# Fitting a nanobody to a helix-turn-helix protein

This site poses a problem of mixed chemistry. On the target, a helix-turn-helix protein from Eubacteriales, a nonpolar patch of helical surface lies among acidic and basic side chains. A binder must cover the patch while leaving those charges either paired or in water.

Target sequence: MDISDRIKDLRKKTGLSQSKFSVKFGIPVRTLQQWEQGISAPPEYLVRMMAYIMLLEENAQIKDEESIRGKHADGK

Starting nanobody sequence: QLQLVESGGGLVQPGGSLRLSCEASGFTVSKDIMYWYRQAPGKQRELVAFILTDDLTAYADSVKGRFTISRDNAKNTVYLQMNSLRPEDTAIYYCAKLSYREGIRSRYWGKGTPVTVSS

Backbone model:
């Protein structure tokens, strides 16, 4: 089990830098850096909560993208 | 080039089970977050499950406890085990991966595999 990959994978899915990700989830940036370096591990409940938030955000993003797709007016 | 091919859909009675498969090519499923979406007739496509590179899973409330996402890294394949199926699970099911480049999110998914739950 690679805990540093888990947090990094979640952050990569959001497309956010460490500093922006830390602001988004209210995690001190130093703590996030230590997790991604493998120096310490996040509690599993926190990772599950972040994963669930990302699932909810993805479904919201799908709605937004379908609206944008309907507004594709480039003419090409 | 990326390709995702879903299979295993079909007609099943309520309470039944199906196992969907998604064979990937052009990338390695073990190094990516893999997703299952579904789209029922007349409804928005929705994410129902995903699996992280370390096999942590997340599920939509509507399928939690009934569906299980998994993968076989040797076969570069992702699965969705669907148990206790209900008529409201009727949909086209899509396997997908996401890519995030320069602030633009792209979804790569296949043609889907249809699932019908009906008596």
């Amino acid at each position: 089990m690679d805990i540093s990959d888990r947090i990094k994978d979640l952050r990569k899915k959001t497309g956010l830098s460490q500093s922006k990700f830390s602001v988004k989830f209210g995690i001190p940036v130093r703590t996030l850096q230590q997790w991604e370096q493998g120096i310490s591990a996040p509690p599993e409940y926190l990772v599950r909560m972040m994963a669930y938030i990302m699932l909810l955000e993805e479904n919201a993003q799908i709605k937004d993208e379908e609206s944008i797709r309907g507004k594709h007016a480039d003419g090409k | 080039q990326l390709q995702l091919v879903e299979s295993g859909g079909g007609l099943v009675q309520p309470g039944g089970s199906l196992r969907l498969s998604c064979e990937a090519s052009g990338f390695t499923v073990s190094k990516d977050i893999m997703y299952w979406y579904r789209q029922a007739p007349g409804k928005q496509r929705e994410l129902v499950a995903f699996i992280l590179t370390d096999d942590l899973t997340a599920y939509a409330d509507s399928v939690k406890g009934r569906f299980t996402i998994s993968r076989d890294n040797a076969k570069n394949t992702v699965y969705l085990q669907m148990n206790s199926l209900r008529p409201e699970d009727t949909a086209i099911y899509y396997c997908a991966k996401l890519s995030y480049r320069e602030g633009i999110r792209s979804r790569y998914w296949g043609k889907g595999t249809p699932v019908t739950v009906s008596s």

The structures and binding effects here are a prediction model's educated guesses, and none has been measured. Numbering runs sequentially along each chain, without an antibody scheme. All substitutions are in the binder.

At the start, the binder's CDR2 loop lies against target R6, D9, L10, V47, R48, A51 and L55. Its framework follows the target helix from Y52 to E66, while CDR3 reaches target T14, G15, E58 and E65.

## L52->I + D54->G

L52->I + D54->G is predicted to boost binding over the starting design. In CDR2, L52 touches only target L10, whereas isoleucine also reaches K13, A51 and M54 and makes a backbone hydrogen bond to K13. Glycine gives up the salt bridge from D54 to target R6, and binder Y37 loses target E58 and I62. Broader nonpolar packing may outweigh these losses, though neither substitution is tested alone. Both are carried forward.

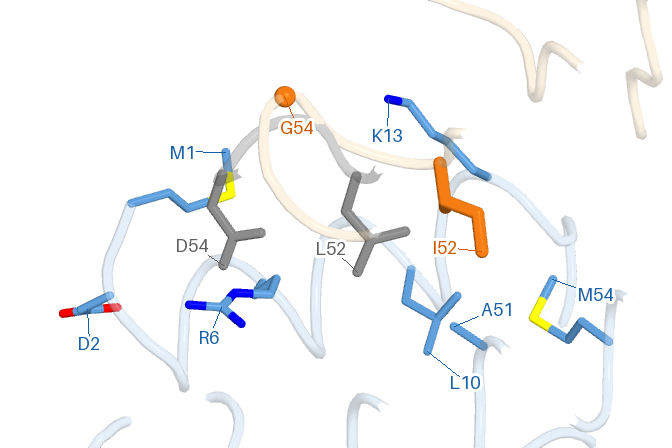
L52->I + D54->G near target R6, L10, K13, A51 and M54, with old side chains gray, new ones orange and target residues blue. In every panel, a dashed line is a polar contact in that particular model; the discussion ignores those that don't recur across predictions.

## R105->T

R105->T is expected to hurt badly. In the best design so far, this CDR3 arginine forms a salt bridge with target E58. With threonine, the binder cannot be placed reliably. A short, neutral side chain plausibly lacks the reach or charge needed here, and R105 stays.

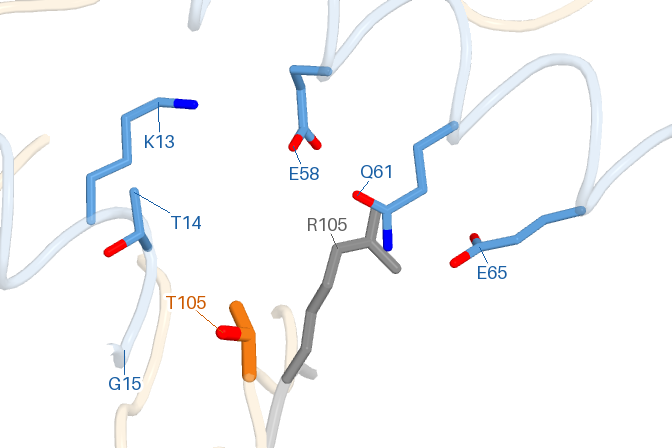
R105->T with target K13, T14, G15, E58 and E65.

## I104->V + R107->K

A large loss of binding is predicted for I104->V + R107->K. In CDR3, I104 has no lasting contact with the target, while R107 pairs with target E58 and E65. Lysine keeps the charge but lacks arginine's broad hydrogen-bonding group, which might matter in this arrangement. The modelled complex is too uncertain to check that, and valine could also affect the loop. Neither is kept.

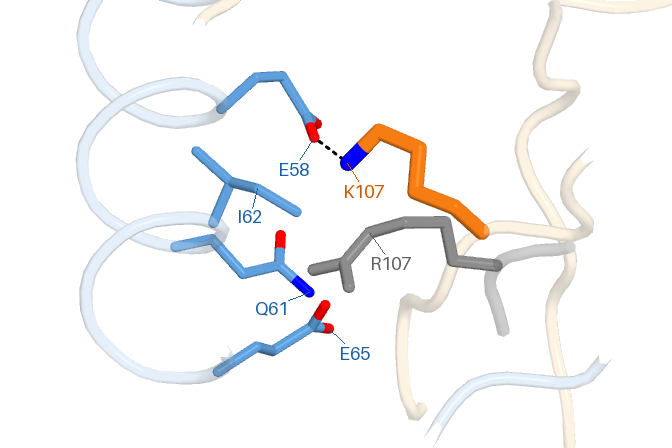
R107->K with target E58, Q61, I62 and E65.

## Y35->W + Y100->K

Y35->W + Y100->K is predicted to diminish binding. In CDR1, tryptophan still rests against target E58 but lacks the hydrogen bond that tyrosine makes to it. In CDR3, lysine touches target T14 and G15 just as Y100 does. The missing bond or the loss of the ring at 100 may be responsible, although contacts also shift elsewhere. Both tyrosines remain.

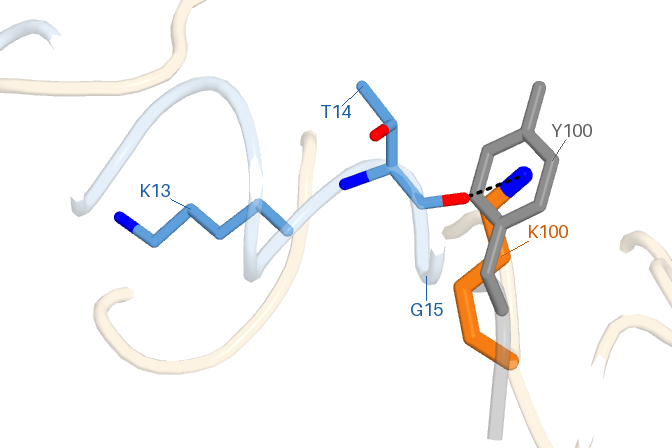
Y100->K beside target K13, T14 and G15.

## L56->D + A58->K

The CDR2 pair L56->D + A58->K is expected to hurt severely. Binder L56 lies against target R6, V47 and A51, and binder A58 against A51, Y52 and L55. The new design yields no dependable binding geometry. A likely reason is that both charges would have to shed water against a largely nonpolar surface. The pair is dropped.

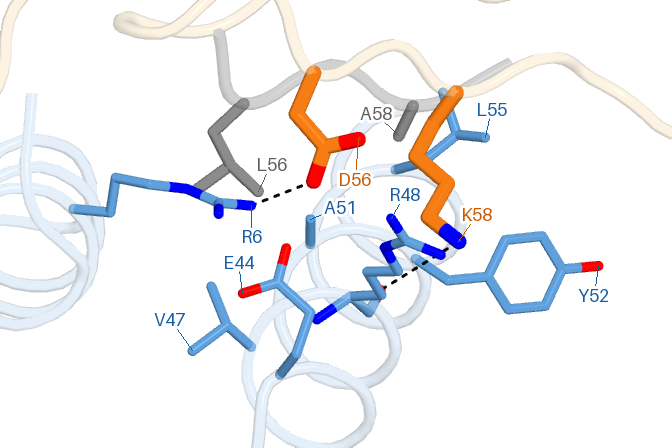
L56->D + A58->K with target R6, V47, A51, Y52 and L55.

## L98->D

L98->D is expected to help. This CDR3 leucine touches target E58, whereas aspartate has no persistent partner on the target. The binder shifts its position: Y37 regains its hydrogen bond to target E58, I33 meets target D9, and F50 trades target M54 for K13. Some framework packing against target N59 and I62 is lost.

The benefit therefore seems indirect, which shows why the whole interface needs inspecting after even a single substitution. This becomes the best design so far.

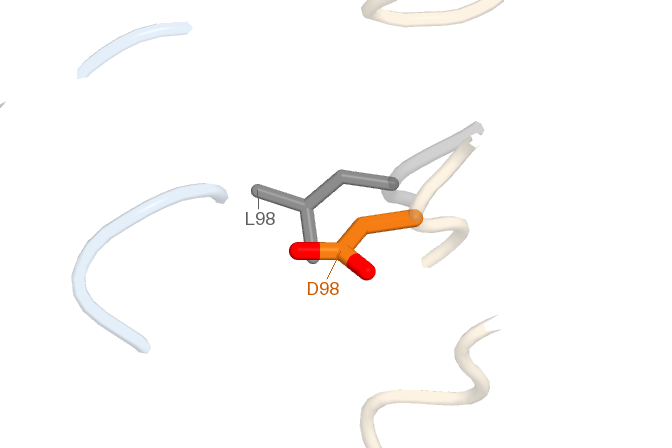
L98->D, with the old binder laid onto the new pose and no target residue near enough to draw.

## R105->N + R107->L

R105->N + R107->L is predicted to diminish binding sharply. In the shifted complex, R105 hydrogen-bonds to the backbone of target K13, and R107 forms a salt bridge with target E58. Asparagine still bonds to the target backbone, at K12 and K13, but leucine finds no stable contact. The lost salt bridge is one possible cause, and binder Y100 also loses its bond to target K13. Both substitutions are discarded.

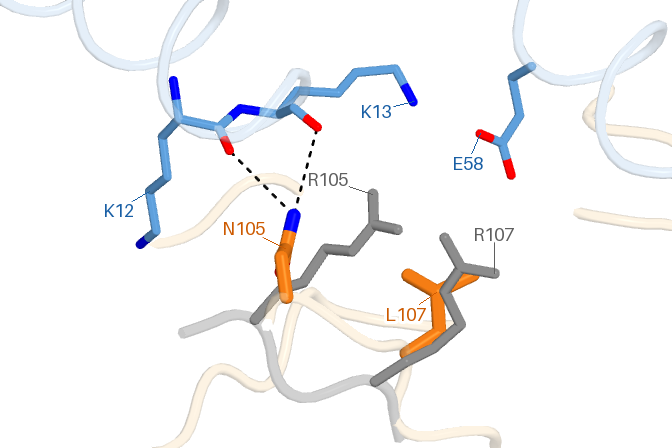
R105->N + R107->L with target K12, K13 and E58.

## A58->W + Y100->K

Combining A58->W + Y100->K is expected to hurt greatly. Beforehand, binder A58 sits against target A51, while Y100 lies along target K12 and K13 and hydrogen-bonds to their backbone. Afterward, no trustworthy arrangement emerges. Tryptophan may be too bulky for the alanine's space, and lysine cannot reproduce tyrosine's ring and hydroxyl. The best design so far is unchanged.

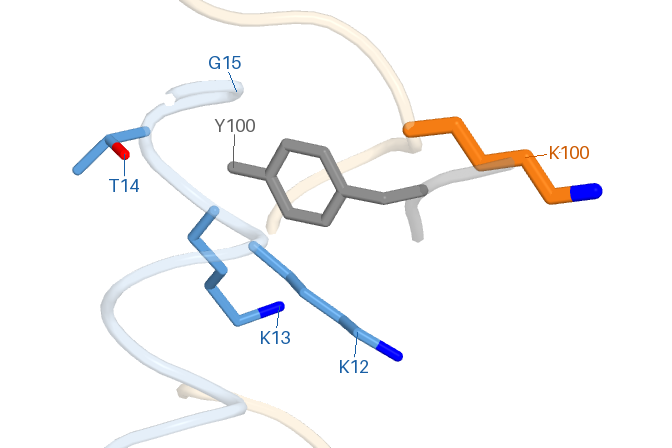
Y100->K with target K12, K13, T14 and G15.

## I52->V + A58->Y

Predicted binding falls steeply with I52->V + A58->Y. Binder I52 now contacts target R6, D9 and L10, and A58 contacts target A51. Where their replacements would sit is uncertain. Valine removes a carbon from one contact, while tyrosine adds a ring to the other. Every larger residue tried at 58 accompanies a heavy loss, which suggests tight space, although each comes with a second substitution. Neither change is retained.

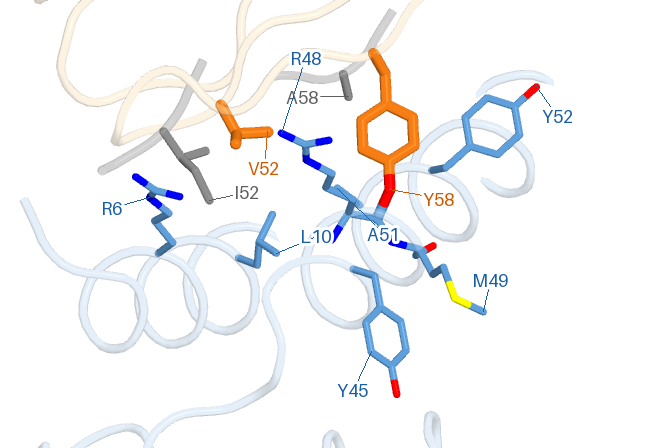
I52->V + A58->Y with target R6, L10, R48, A51 and Y52.

## I52->L

The reversion I52->L is predicted to diminish binding. Leucine keeps target R6 and L10 but loses D9, and neighboring binder T53 no longer touches target D5. Because leucine and isoleucine are isomers, this comparison points to shape: branching next to the backbone appears to fit this helix better. I52 stays.

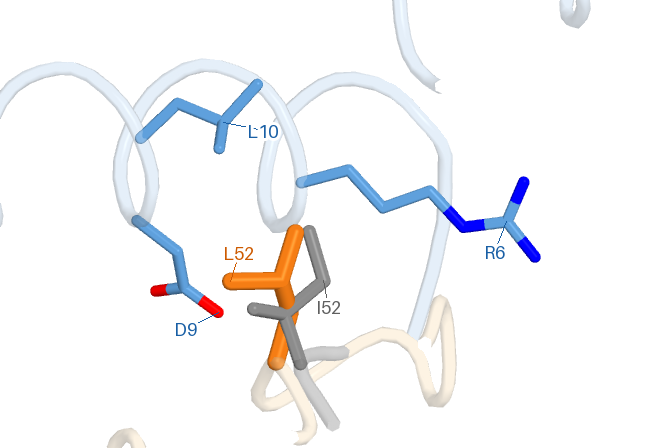
I52->L against target R6, D9 and L10.

## G54->M + Y100->F

G54->M + Y100->F is expected to hurt a great deal. Methionine touches target M1 and R6, but glycine's backbone hydrogen bond to R6 disappears. Phenylalanine, which has no hydroxyl, loses the bonds to the backbone of target K12 and K13 and rests on T14 instead. Binder I33 and I52 also lose target D9. The new nonpolar contacts apparently repay little of this, and the design is set aside.

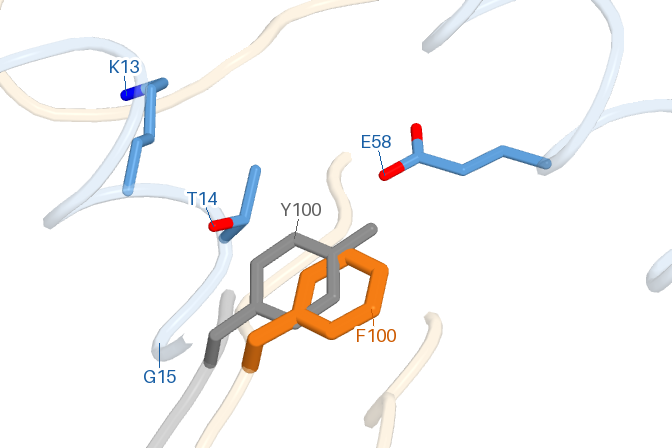
Y100->F near target K13, T14, G15 and E58, with the old binder laid onto the new pose.

## T53->S + R107->K

T53->S + R107->K is predicted to boost binding. In CDR2, serine preserves threonine's hydrogen bonds to target R6 and D9 and its contact with D5, and adds packing against R6. Lysine loses the salt bridge to target E58 and sits near target K13, a like charge. Binder Y100 also loses its bond to the K13 backbone.

Removing a methyl group may let CDR2 settle closer, but the contacts offer no reason for lysine to help, and the two effects cannot be separated. Both enter the best design so far.

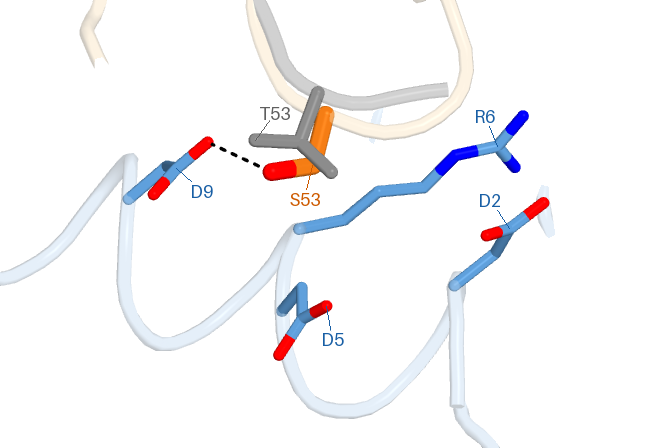
T53->S with target D2, D5, R6 and D9.

## I33->V + I52->V

Trimming two side chains with I33->V + I52->V is expected to hurt. In CDR1, position 33 keeps target D9 but loses K13. Position 52 keeps target R6 and D9 but loses L10. Binder F50 and L56 pick up L10, yet S53 loses its hold on target R6. The shorter side chains probably fill the interface less well, so both isoleucines remain.

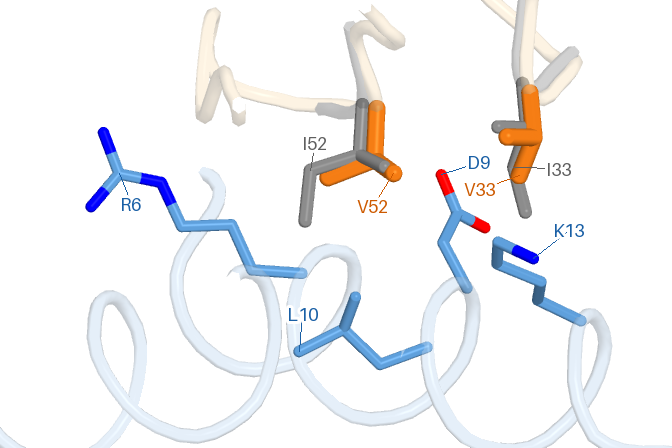
I33->V + I52->V with target R6, D9, L10 and K13.

## I52->K + R105->A

I52->K + R105->A is predicted to diminish binding drastically, and leaves the binder's placement unresolved. Lysine brings a positive charge to where I52 meets target R6, D9 and L10. Alanine removes the side chain of R105, a residue that hydrogen-bonds to the backbone of target K13 and T14. Either could be costly, and neither is carried forward.

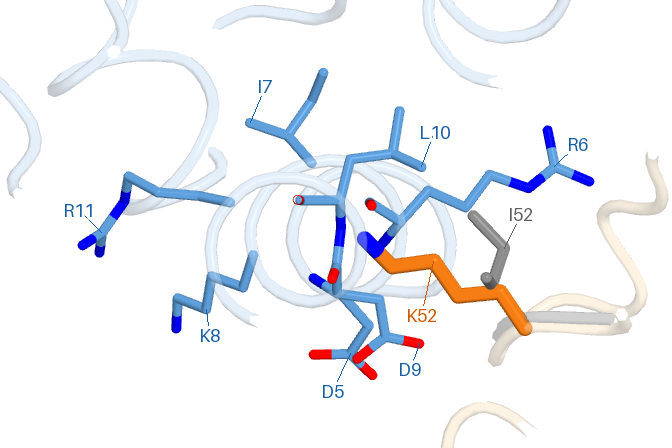
I52->K among target D5 through R11, with the variant laid onto the earlier design's pose.

## Y59->F

Y59->F is expected to make little difference. With or without its hydroxyl, this CDR2 ring only grazes target Y52 and L55, so the hydroxyl seems to contribute little to the interface. The best design so far keeps Y59.

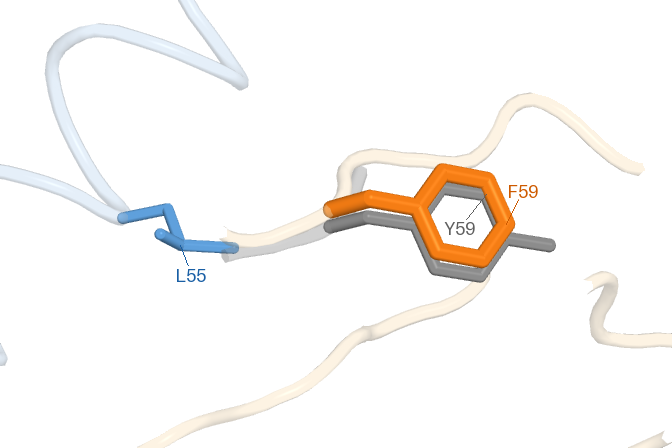
Y59->F beside target L55.

## Y35->V + I52->T

Together, Y35->V + I52->T are expected to hurt badly. Binder Y35 rests against target K13, which valine hardly reaches. Threonine gains a hydrogen bond to target D9 but surrenders isoleucine's contacts with R6 and L10. Binder G54 also gains a backbone bond to D9. These polar gains seem unable to replace the lost packing, perhaps because water already serves such groups well. The pair is not kept.

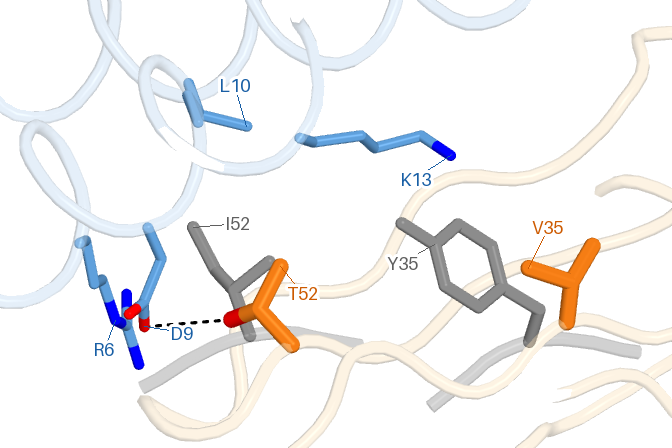
Y35->V + I52->T with target R6, D9, L10 and K13.

## I52->L + Y100->T

Diminished binding is predicted for I52->L + Y100->T. Leucine touches target L10 but no longer R6 or D9, and threonine loses the contact that Y100 makes with target K12. Binder S53 also loses packing against target D5 and R6. Binder K107 gains a salt bridge to target E58, apparently too little to compensate. Both substitutions are dropped.

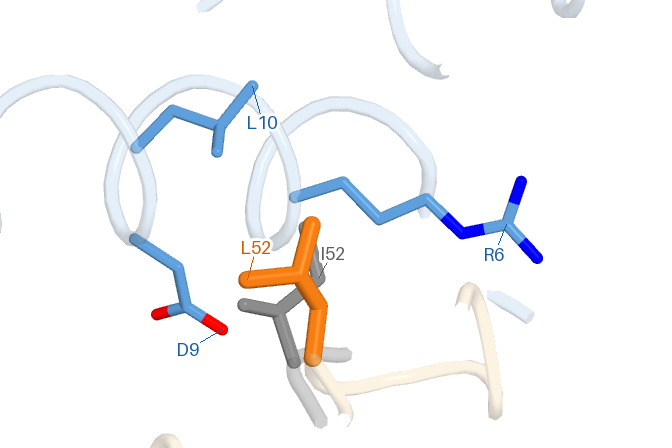
I52->L with target R6, D9 and L10.

## L52->I + T53->S + D54->G + L98->D + R107->K

The best design overall carries these five substitutions. It is predicted to bind far better than the starting nanobody, with moderate confidence in the modelled interface.

Final sequence: QLQLVESGGGLVQPGGSLRLSCEASGFTVSKDIMYWYRQAPGKQRELVAFIISGDLTAYADSVKGRFTISRDNAKNTVYLQMNSLRPEDTAIYYCAKDSYREGIRSKYWGKGTPVTVSS

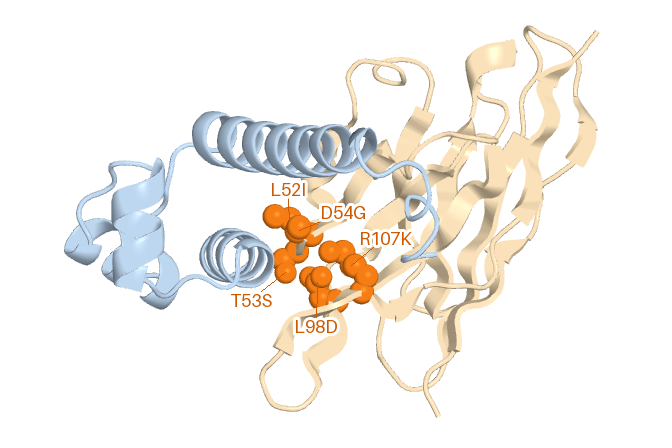
The final complex, with the target pale blue, the binder pale orange and side chains that differ from the start as orange spheres.

## What this target wants from a binder

The predictions favor a compact CDR2 fitted against target D5, R6, D9 and L10. Isoleucine at binder position 52 has the clearest support, since it outperforms leucine in a direct comparison. Small residues at 53 and 54 suit the backbone hydrogen bonds nearby, though each arrives with a partner substitution. Nonpolar L56 and small A58 cover the patch around target V47 and A51.

Around this center, the favored binder keeps I33, Y35 and F50 against target K13, and framework Y37 and L47 against the helix bearing target L55 and E58. In CDR3, the predictions prefer aspartate to leucine at 98, tyrosine at 100 beside target K12, and arginine at 105 reaching the backbone of target K13 and T14. Position 107 is less settled: lysine appears in both a loss and a gain, and the final design does without a salt bridge there.

The predictions argue against charge at binder positions 56 and 58, bulk at 58, shorter or polar residues at 52, and shortening R105. Much of this evidence comes from paired substitutions, so it suggests a preference for close fit without fixing what each residue contributes.